# Side-chain replacements in a nanobody against cyclin-dependent kinases regulatory subunit 1

The target is cyclin-dependent kinases regulatory subunit 1 from Arabidopsis thaliana.

Target sequence: MGQIQYSEKYFDDTFEYRHVVLPPEVAKLLPKNRLLSENEWRAIGVQQSRGWVHYAVHRPEPHIMLFRRPLNYQQQQENQAQNMLVK

Starting nanobody, numbered sequentially rather than by an antibody scheme: EVQLVESGGGVVQPGRSLRLSCAASGFTFSLYGMHWVRQAPGKGLEWIGNIWAEGDTSYNPSLKSLVTISRDDSTNTLYLQMNSLRAEDTAIYYCARLGIGILELDYWGKGTLVTVSS

Predicted starting complex, target first:
Amino acid sequence: MGQIQYSEKYFDDTFEYRHVVLPPEVAKLLPKNRLLSENEWRAIGVQQSRGWVHYAVHRPEPHIMLFRRPLNYQQQQENQAQNMLVK
Amino acid sequence: EVQLVESGGGVVQPGRSLRLSCAASGFTFSLYGMHWVRQAPGKGLEWIGNIWAEGDTSYNPSLKSLVTISRDDSTNTLYLQMNSLRAEDTAIYYCARLGIGILELDYWGKGTLVTVSS
């Protein structure tokens, strides 16, 4: 079983970006030709930090998922994990 | 079977540092985000922080300057470094695994007690 590979981050003036390379057994779970919600890409095993948006389909190599989020996202979303402890 | 076993707790003097370990077995550790949570006597659960599968960390803002979470995927071990310990840091410290596909903690260790006392 291959491992999910997470690229280093790269940036423009507005967003930080990352791509995630899926091994074949995980890539089979991707819906074709559509963007996945956070719940959906977590369901296939991508366990990266919060705020990433699957913003484009990489059609030449669909097993590579393209993600971005606003540059200051983590500062804006503090304390969200504490809410997981309150039922 | 999934097992998480915390260790490294004990009695420690205020101002000192302590590193806790969480030994994981029964699952592919490197695929999972991991969390540290504590519970002081008579209080509710308090989230300390987490480390994601890709290695990013997030921390409770009230604890951010005092703690560091790390992982060693080659030994299936999660760590919590705590510095400048205070009496209010007395608690049972738990490690917990983030479930696949949800933002919910699905397995917990039994905890390790840290007592900060002079």

None of these binders has been made or tested, and all structures and effects on binding are computed predictions.

## G99N

In our computational screen, G99N is predicted to weaken binding. Gly99, in the binder's CDR3 loop, hydrogen-bonds through its backbone to target Gln47. With asparagine there, the nanobody cannot be placed reliably on the target. The loop may need glycine's small size or backbone freedom to make this bond. The starting sequence remains the working design.

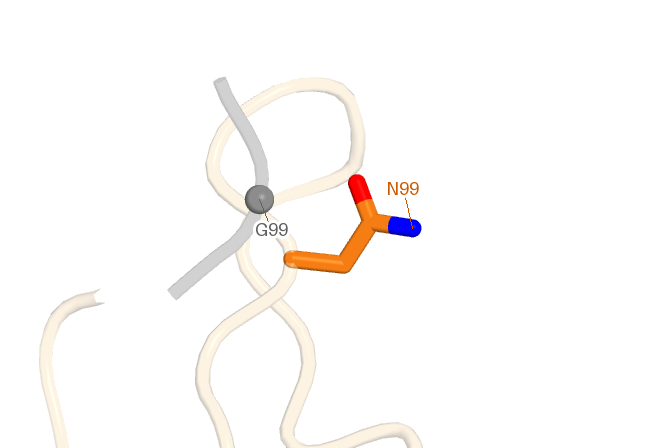
The G99N site, with the old side chain in gray and the new in orange; target residues, blue in these close-ups, are here too distant to be drawn. The close-ups each come from a single predicted structure, whose polar contacts are dashed; a bond that most other predictions lack is treated as absent in the text.

## I100F

The predicted effect of I100F on binding is neutral. Ile100 in CDR3 rests against target Gly45 and Gln47, and phenylalanine covers the same residues. Either hydrophobic side chain appears adequate, with nothing gained from the larger ring, so isoleucine stays.

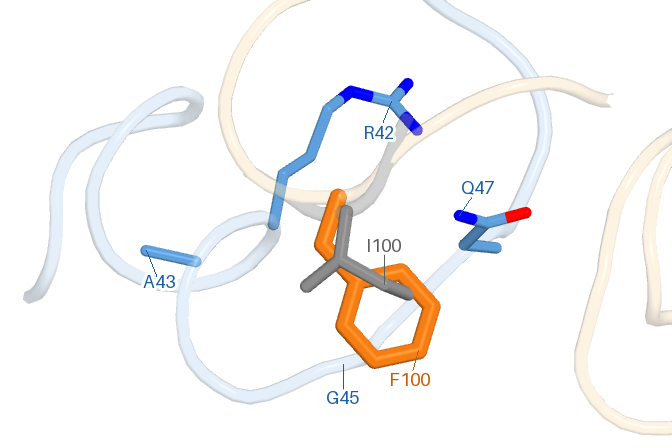
I100F beside target Arg42, Ala43, Gly45 and Gln47.

## G99I

G99I is expected to render the binder less potent at binding the target. The glycine whose backbone bonds to target Gln47 gives way to a branched hydrophobic residue, and no dependable binding mode emerges. Since polar asparagine also fares poorly, the likely difficulty is accommodating a side chain here, whatever its polarity. Gly99 is retained.

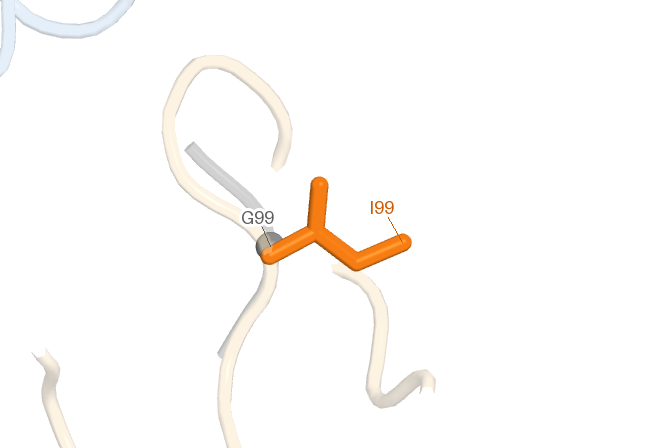
The G99I site, with no target residue near enough to show.

## Y32R

Our screen predicts that Y32R greatly weakens binding. Tyr32 in CDR1 only grazes target Gln47, yet the arginine variant has no well-defined position on the target. So slight a contact does not explain the loss; the ring may instead support the binder's own loops. The replacement is dropped.

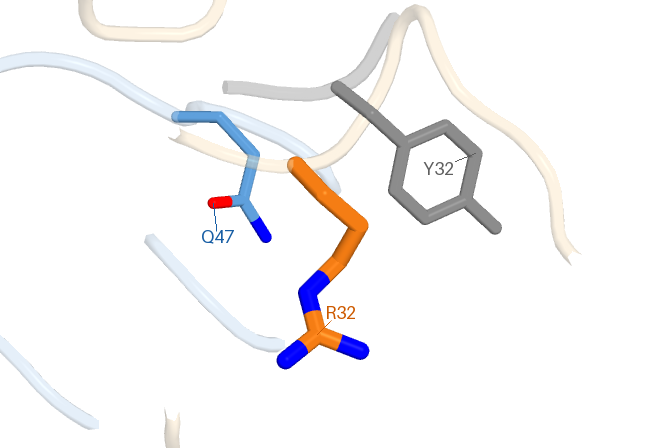
Y32R near target Gln47.

## I102G

The computed effect of I102G on binding is positive. Ile102 in CDR3 has no persistent contact with the target, and glycine only brushes target Arg50 and Met84. The larger changes lie elsewhere. Binder Leu31 now meets target Gln3 and Ile4, and framework Leu45 takes over from Trp47 against target Leu85, while binder Ile100 leaves Gln47 and binder Leu103 leaves Arg42.

Removing a bulky, branched side chain may relax CDR3 and let the whole nanobody seat better. I102G enters the working design.

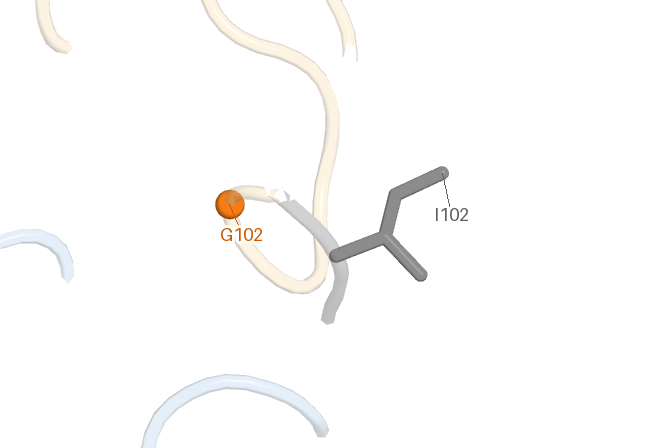
The I102G site, with no target residue within drawing distance.

## Y32S

In the model, Y32S renders the binder far less potent at binding the target. The light contact between binder Tyr32 and target Gln47 gives way to a complex that cannot be modelled with confidence. Both long, charged arginine and small, polar serine are very costly here, which suggests a structural role for the aromatic ring. Tyr32 stays.

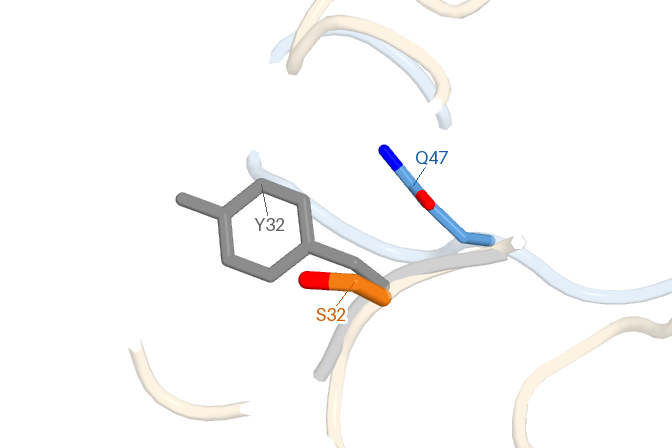
Y32S laid onto the earlier design's pose, with target Gln47.

## G33D

In the screen, G33D is predicted to weaken binding severely. Gly33 in CDR1 forms a backbone hydrogen bond with target Gln47, whereas the aspartate variant finds no reliable placement. A side chain may crowd this close approach, and a carboxylate would be costly to bury without a partner. The working design keeps glycine.

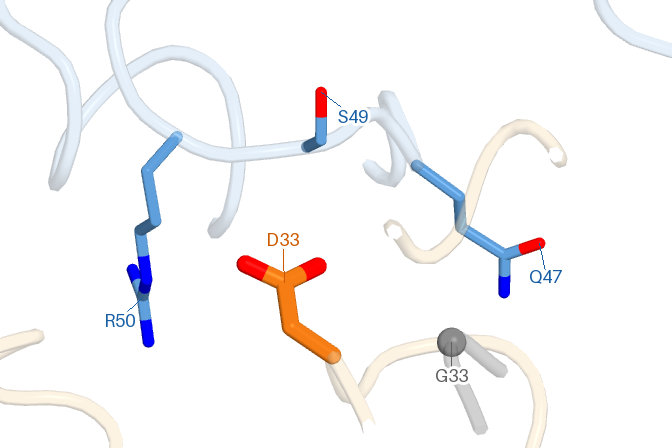
G33D with target Gln47, Ser49 and Arg50.

## W52M

The modelled effect of W52M on binding is negative. The binder's Trp52, in CDR2, lies across target Arg42, Gln48, Ser49 and Arg50. Methionine touches Gln47, Gln48 and Ser49 but reaches neither arginine. Packing is also lost between binder Leu31 and target Ile4, and between binder Leu98 and target Gln47. A broad indole suits the flat guanidinium groups and long stems of arginines, and a slender methionine probably cannot substitute. Tryptophan is retained.

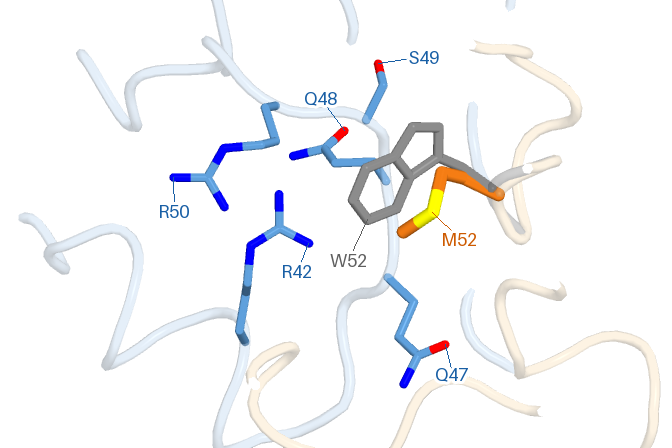
W52M among target Arg42, Gln47, Gln48, Ser49 and Arg50.

## G102S

G102S is predicted to make the binder less potent. Serine gives up the glancing contacts of binder Gly102 with target Arg50 and Met84 and forms no lasting ones of its own. The interface partly reverts to its earlier arrangement: binder Ile100 returns to target Gln47, and binder Leu103 meets Arg42 and Arg50. Meanwhile, binder Leu31 loses target Ile4, and binder Leu45 loses its packing with Leu85 and its backbone hydrogen bond to Gln82.

Even a small side chain thus seems to disfavor the loop shape that glycine permits. Gly102 stays.

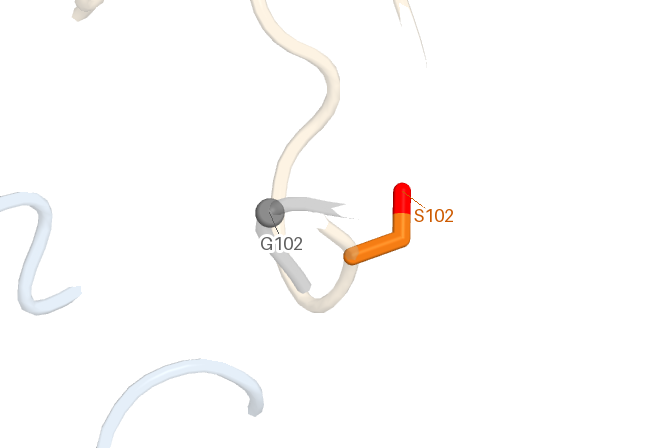
G102S with the old binder laid onto the new pose and no target residue close enough to draw.

## Y59N

Our screen predicts that Y59N leaves binding about unchanged. Tyr59 in CDR2 only skims target Glu78, and asparagine makes no consistent contact. Unlike Tyr32, this tyrosine appears dispensable, but the replacement offers no advantage and is not adopted.

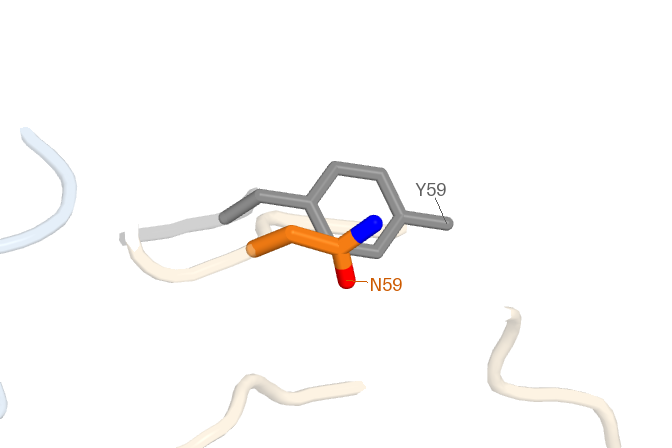
The Y59N site, with no target residue in range.

## E54D

The predicted effect of E54D on binding is positive. Glu54 in CDR2 forms a salt bridge with target Arg18, hydrogen-bonds to the backbone and side chain of Ser49, and sits against Tyr6, Arg18 and Gln48. Aspartate preserves all of this and adds packing against Ser49.

Shorter by one methylene group, it may fit the site more snugly and give up less flexibility on binding. E54D joins I102G in the working design.

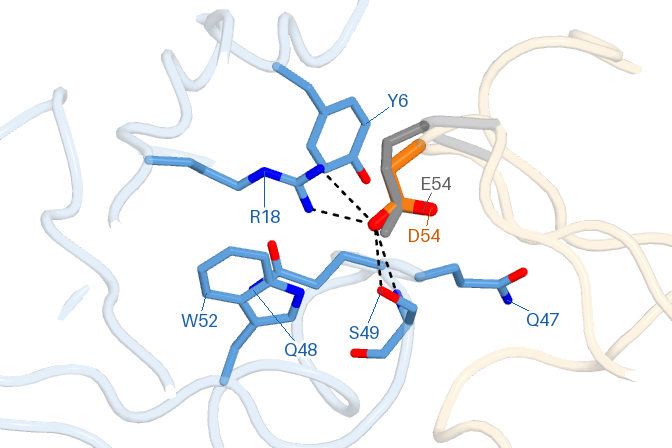
E54D with the target's Tyr6, Arg18, Gln47, Gln48, Ser49 and Trp52.

## L103N

As modelled, L103N renders the binder neither more nor less potent. Leucine and asparagine at this CDR3 position each make only marginal contact with target Met84, although binder Ile100 gains packing against target Ala43 in the variant. The indifference to polarity suggests that this side chain contributes little. Leu103 is kept.

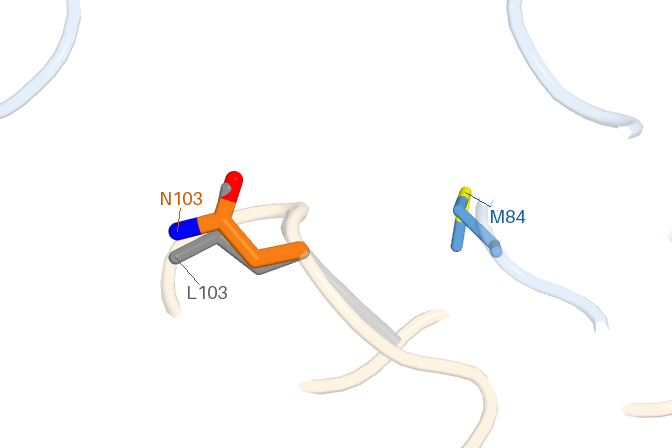
L103N near target Met84.

## L31N

In our computational screen, L31N is predicted to strengthen binding. Leu31 in CDR1 leans on target Gln3 and Ile4. Asparagine maintains that packing and adds hydrogen bonds to the backbone of target Gly2 and Ile4. Nearby, binder Thr28 gains a hydrogen bond to the backbone of target Met1, while the salt bridge between binder Asp56 and target Lys9 is lost.

The target's N-terminal segment offers backbone groups that an amide can pair with and leucine cannot, which plausibly accounts for the gain. The working design becomes I102G+E54D+L31N.

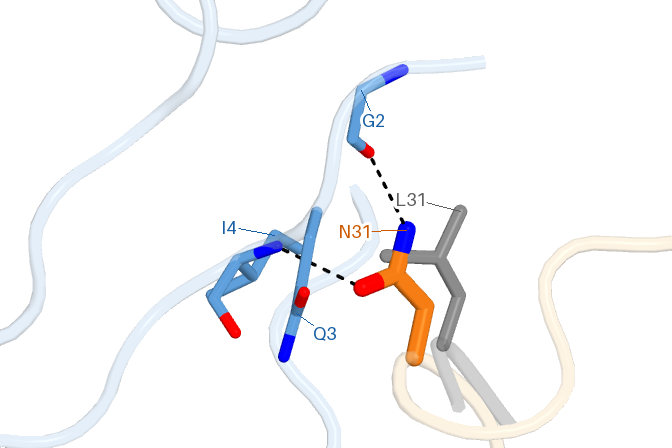
L31N alongside target Gly2, Gln3 and Ile4.

## G33R

The computed effect of G33R on binding is negative. Arginine keeps the backbone hydrogen bond from binder position 33 to target Gln47 and adds packing there, but it brings a positive charge close to target Arg50. The nanobody shifts: its Asn31 and Tyr32 reach target Met1, while framework Leu45 and Trp47 lose their hold on target Gln82.

Repulsion may contribute, but negatively charged aspartate is also unfavorable here, so lack of room is the likelier common cause. Gly33 remains.

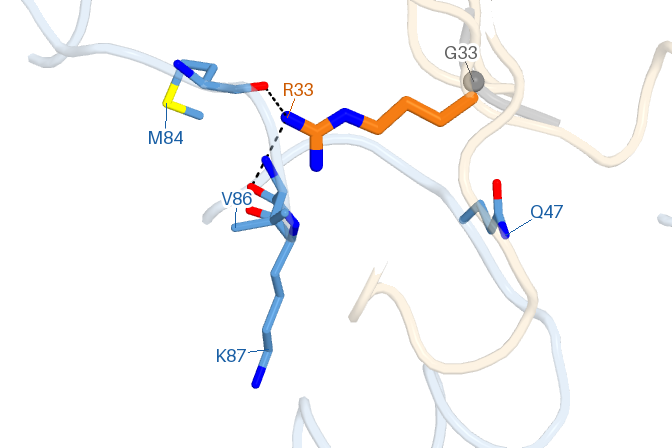
G33R with target Gln47, Met84, Val86 and Lys87.

## L105Y

L105Y is expected to make the binder neither more nor less potent. Leu105 in CDR3 contacts target Met84. Tyrosine keeps that contact, extends to Leu85 and hydrogen-bonds to the backbone of Ala81 in the same helix. These additions bring no clear benefit, perhaps because stripping water from the hydroxyl offsets them. Leucine stays.

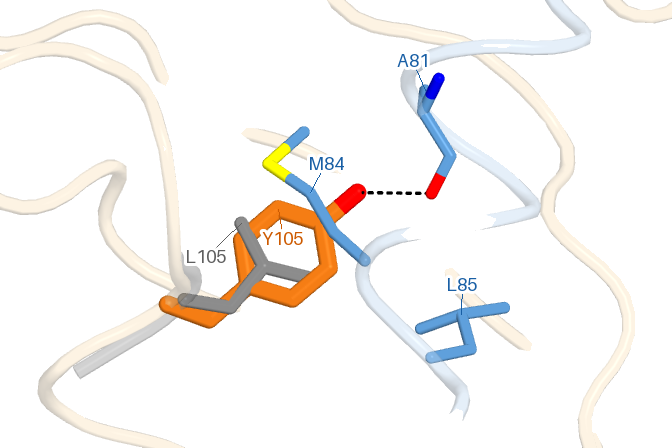
L105Y against target Ala81, Met84 and Leu85.

## T57S

The screen predicts essentially unchanged binding for T57S. In the working design, Thr57 of CDR2 has no stable target contact, and serine only just reaches target Gln75. Threonine's methyl group seems unimportant at this peripheral site, and the replacement is not carried forward.

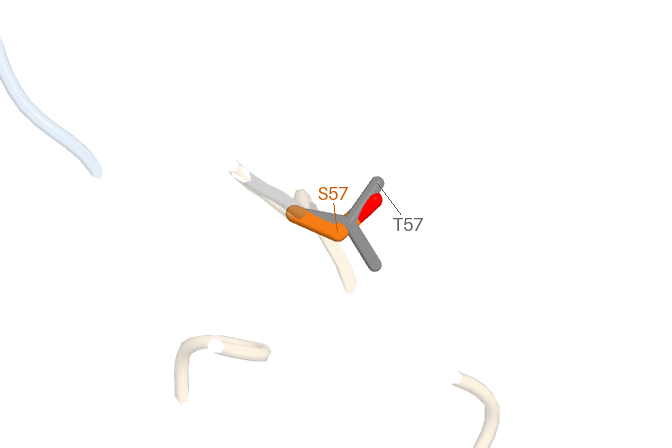
The T57S site, with no target residue close enough to appear.

## G101Y

The modelled effect of G101Y on binding is negative. Gly101 in CDR3 makes a backbone-to-backbone hydrogen bond with target Arg42. Tyrosine exchanges it for packing against Ala43, and binder Leu98 also loses its backbone hydrogen bond to target Gln47. The ring probably displaces the loop, at a cost that the new packing does not repay. Glycine is retained.

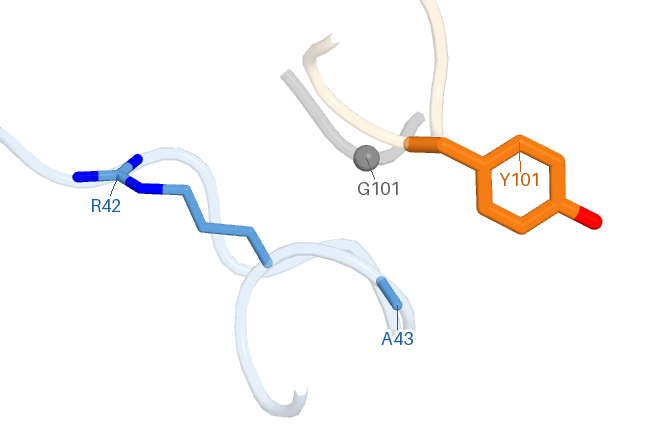
G101Y beside target Arg42 and Ala43.

## T28R

T28R is predicted to leave the binder about as potent as before. Like Thr28 in CDR1, arginine hydrogen-bonds to the backbone of target Met1. It also lies along target Gly2 and Gln3, and binder Asn31 and Tyr32 gain contact with Met1. Extra packing between a flexible side chain and a chain terminus may be worth little. Thr28 stays.

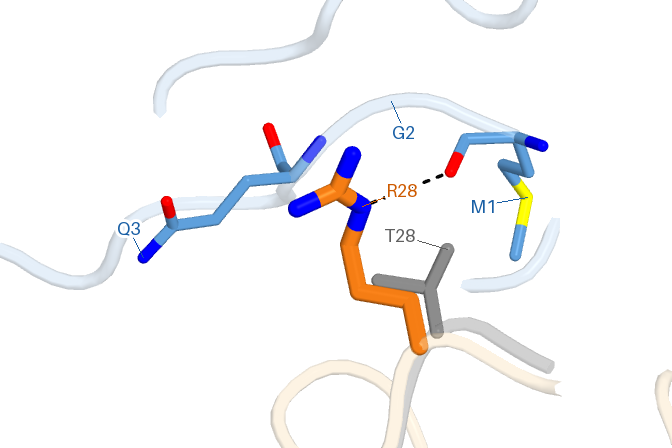
T28R with target Met1, Gly2 and Gln3.

## D54T

In our screen, D54T is predicted to weaken binding. Threonine at this CDR2 position still touches target Tyr6, Arg18 and Gln48, but it lacks aspartate's salt bridge to Arg18 and its hydrogen bonds and packing with Ser49. Framework Leu45 and Trp47 also lose their contacts with target Gln82.

New packing of binder His35, Trp52 and Ile100 against target Met84, Gln47 and Ala43, respectively, does not compensate. Together with E54D, this suggests that the site favors a carboxylate on a short side chain. Asp54 is kept.

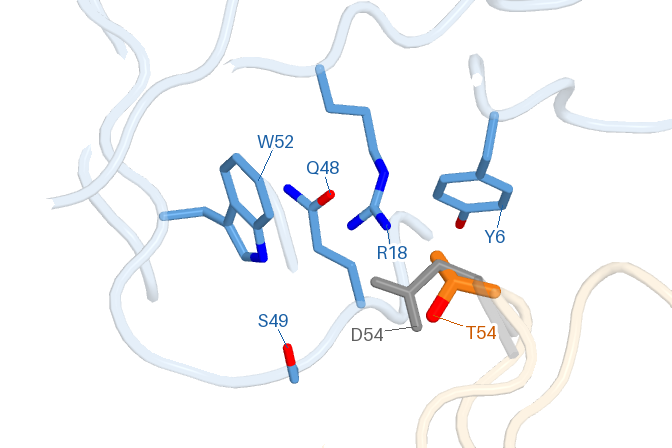
D54T with the target's Tyr6, Arg18, Gln48, Ser49 and Trp52.

## I102G+E54D+L31N

The best design of the series is I102G+E54D+L31N. It is predicted to bind far better than the starting nanobody, and its interface is modelled with confidence.

Final sequence: EVQLVESGGGVVQPGRSLRLSCAASGFTFSNYGMHWVRQAPGKGLEWIGNIWADGDTSYNPSLKSLVTISRDDSTNTLYLQMNSLRAEDTAIYYCARLGIGGLELDYWGKGTLVTVSS

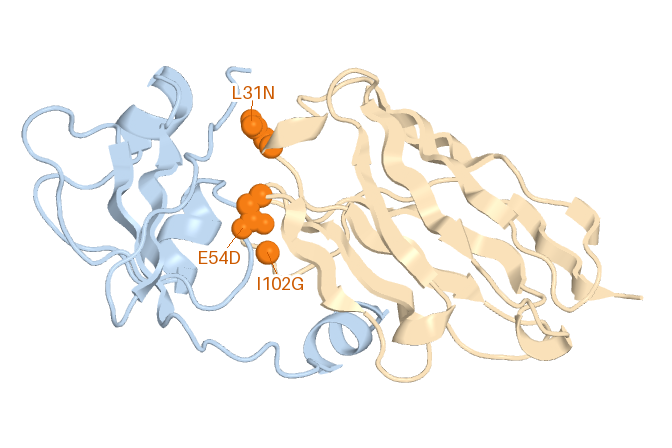
The whole final complex, with the target in pale blue, the binder in pale orange and the side chains that differ from the start as orange spheres.

## What the target asks of a binder

The predictions favor a binder that brings its backbone close to the target loop around Gln47. Binder Gly33, Ala53, Leu98 and Gly99 all hydrogen-bond to that residue through their main chains, and Gly101 does likewise with target Arg42. Glycine is preferred over every alternative examined at binder positions 33, 99 and 101. It is also preferred at 102, where the benefit probably comes from loop shape.

Around this center, the predictions favor side chains matched to their surroundings. In the binder, these are a broad aromatic Trp52 against target Arg42 and Arg50, a short acidic Asp54 for target Arg18 and Ser49, and an amide at position 31 for the target's N-terminal backbone. Binder Tyr32 is worth preserving despite its slight direct contact. The modelled interface is completed by binder Asp56, which pairs with target Ser49 and Arg69, and by the binder's hydrophobic Val37, Leu45, Trp47, Leu98, Leu105 and Trp108, which cover the target helix from Ala81 to Leu85.

Binder positions 28, 57, 59, 100, 103 and 105 each tolerate the one replacement examined, with no predicted gain even where contacts are added. The changes that the predictions argue against are adding side chains at the four loop glycines, removing the aromatic ring at position 32 or 52, and giving up the negative charge at position 54.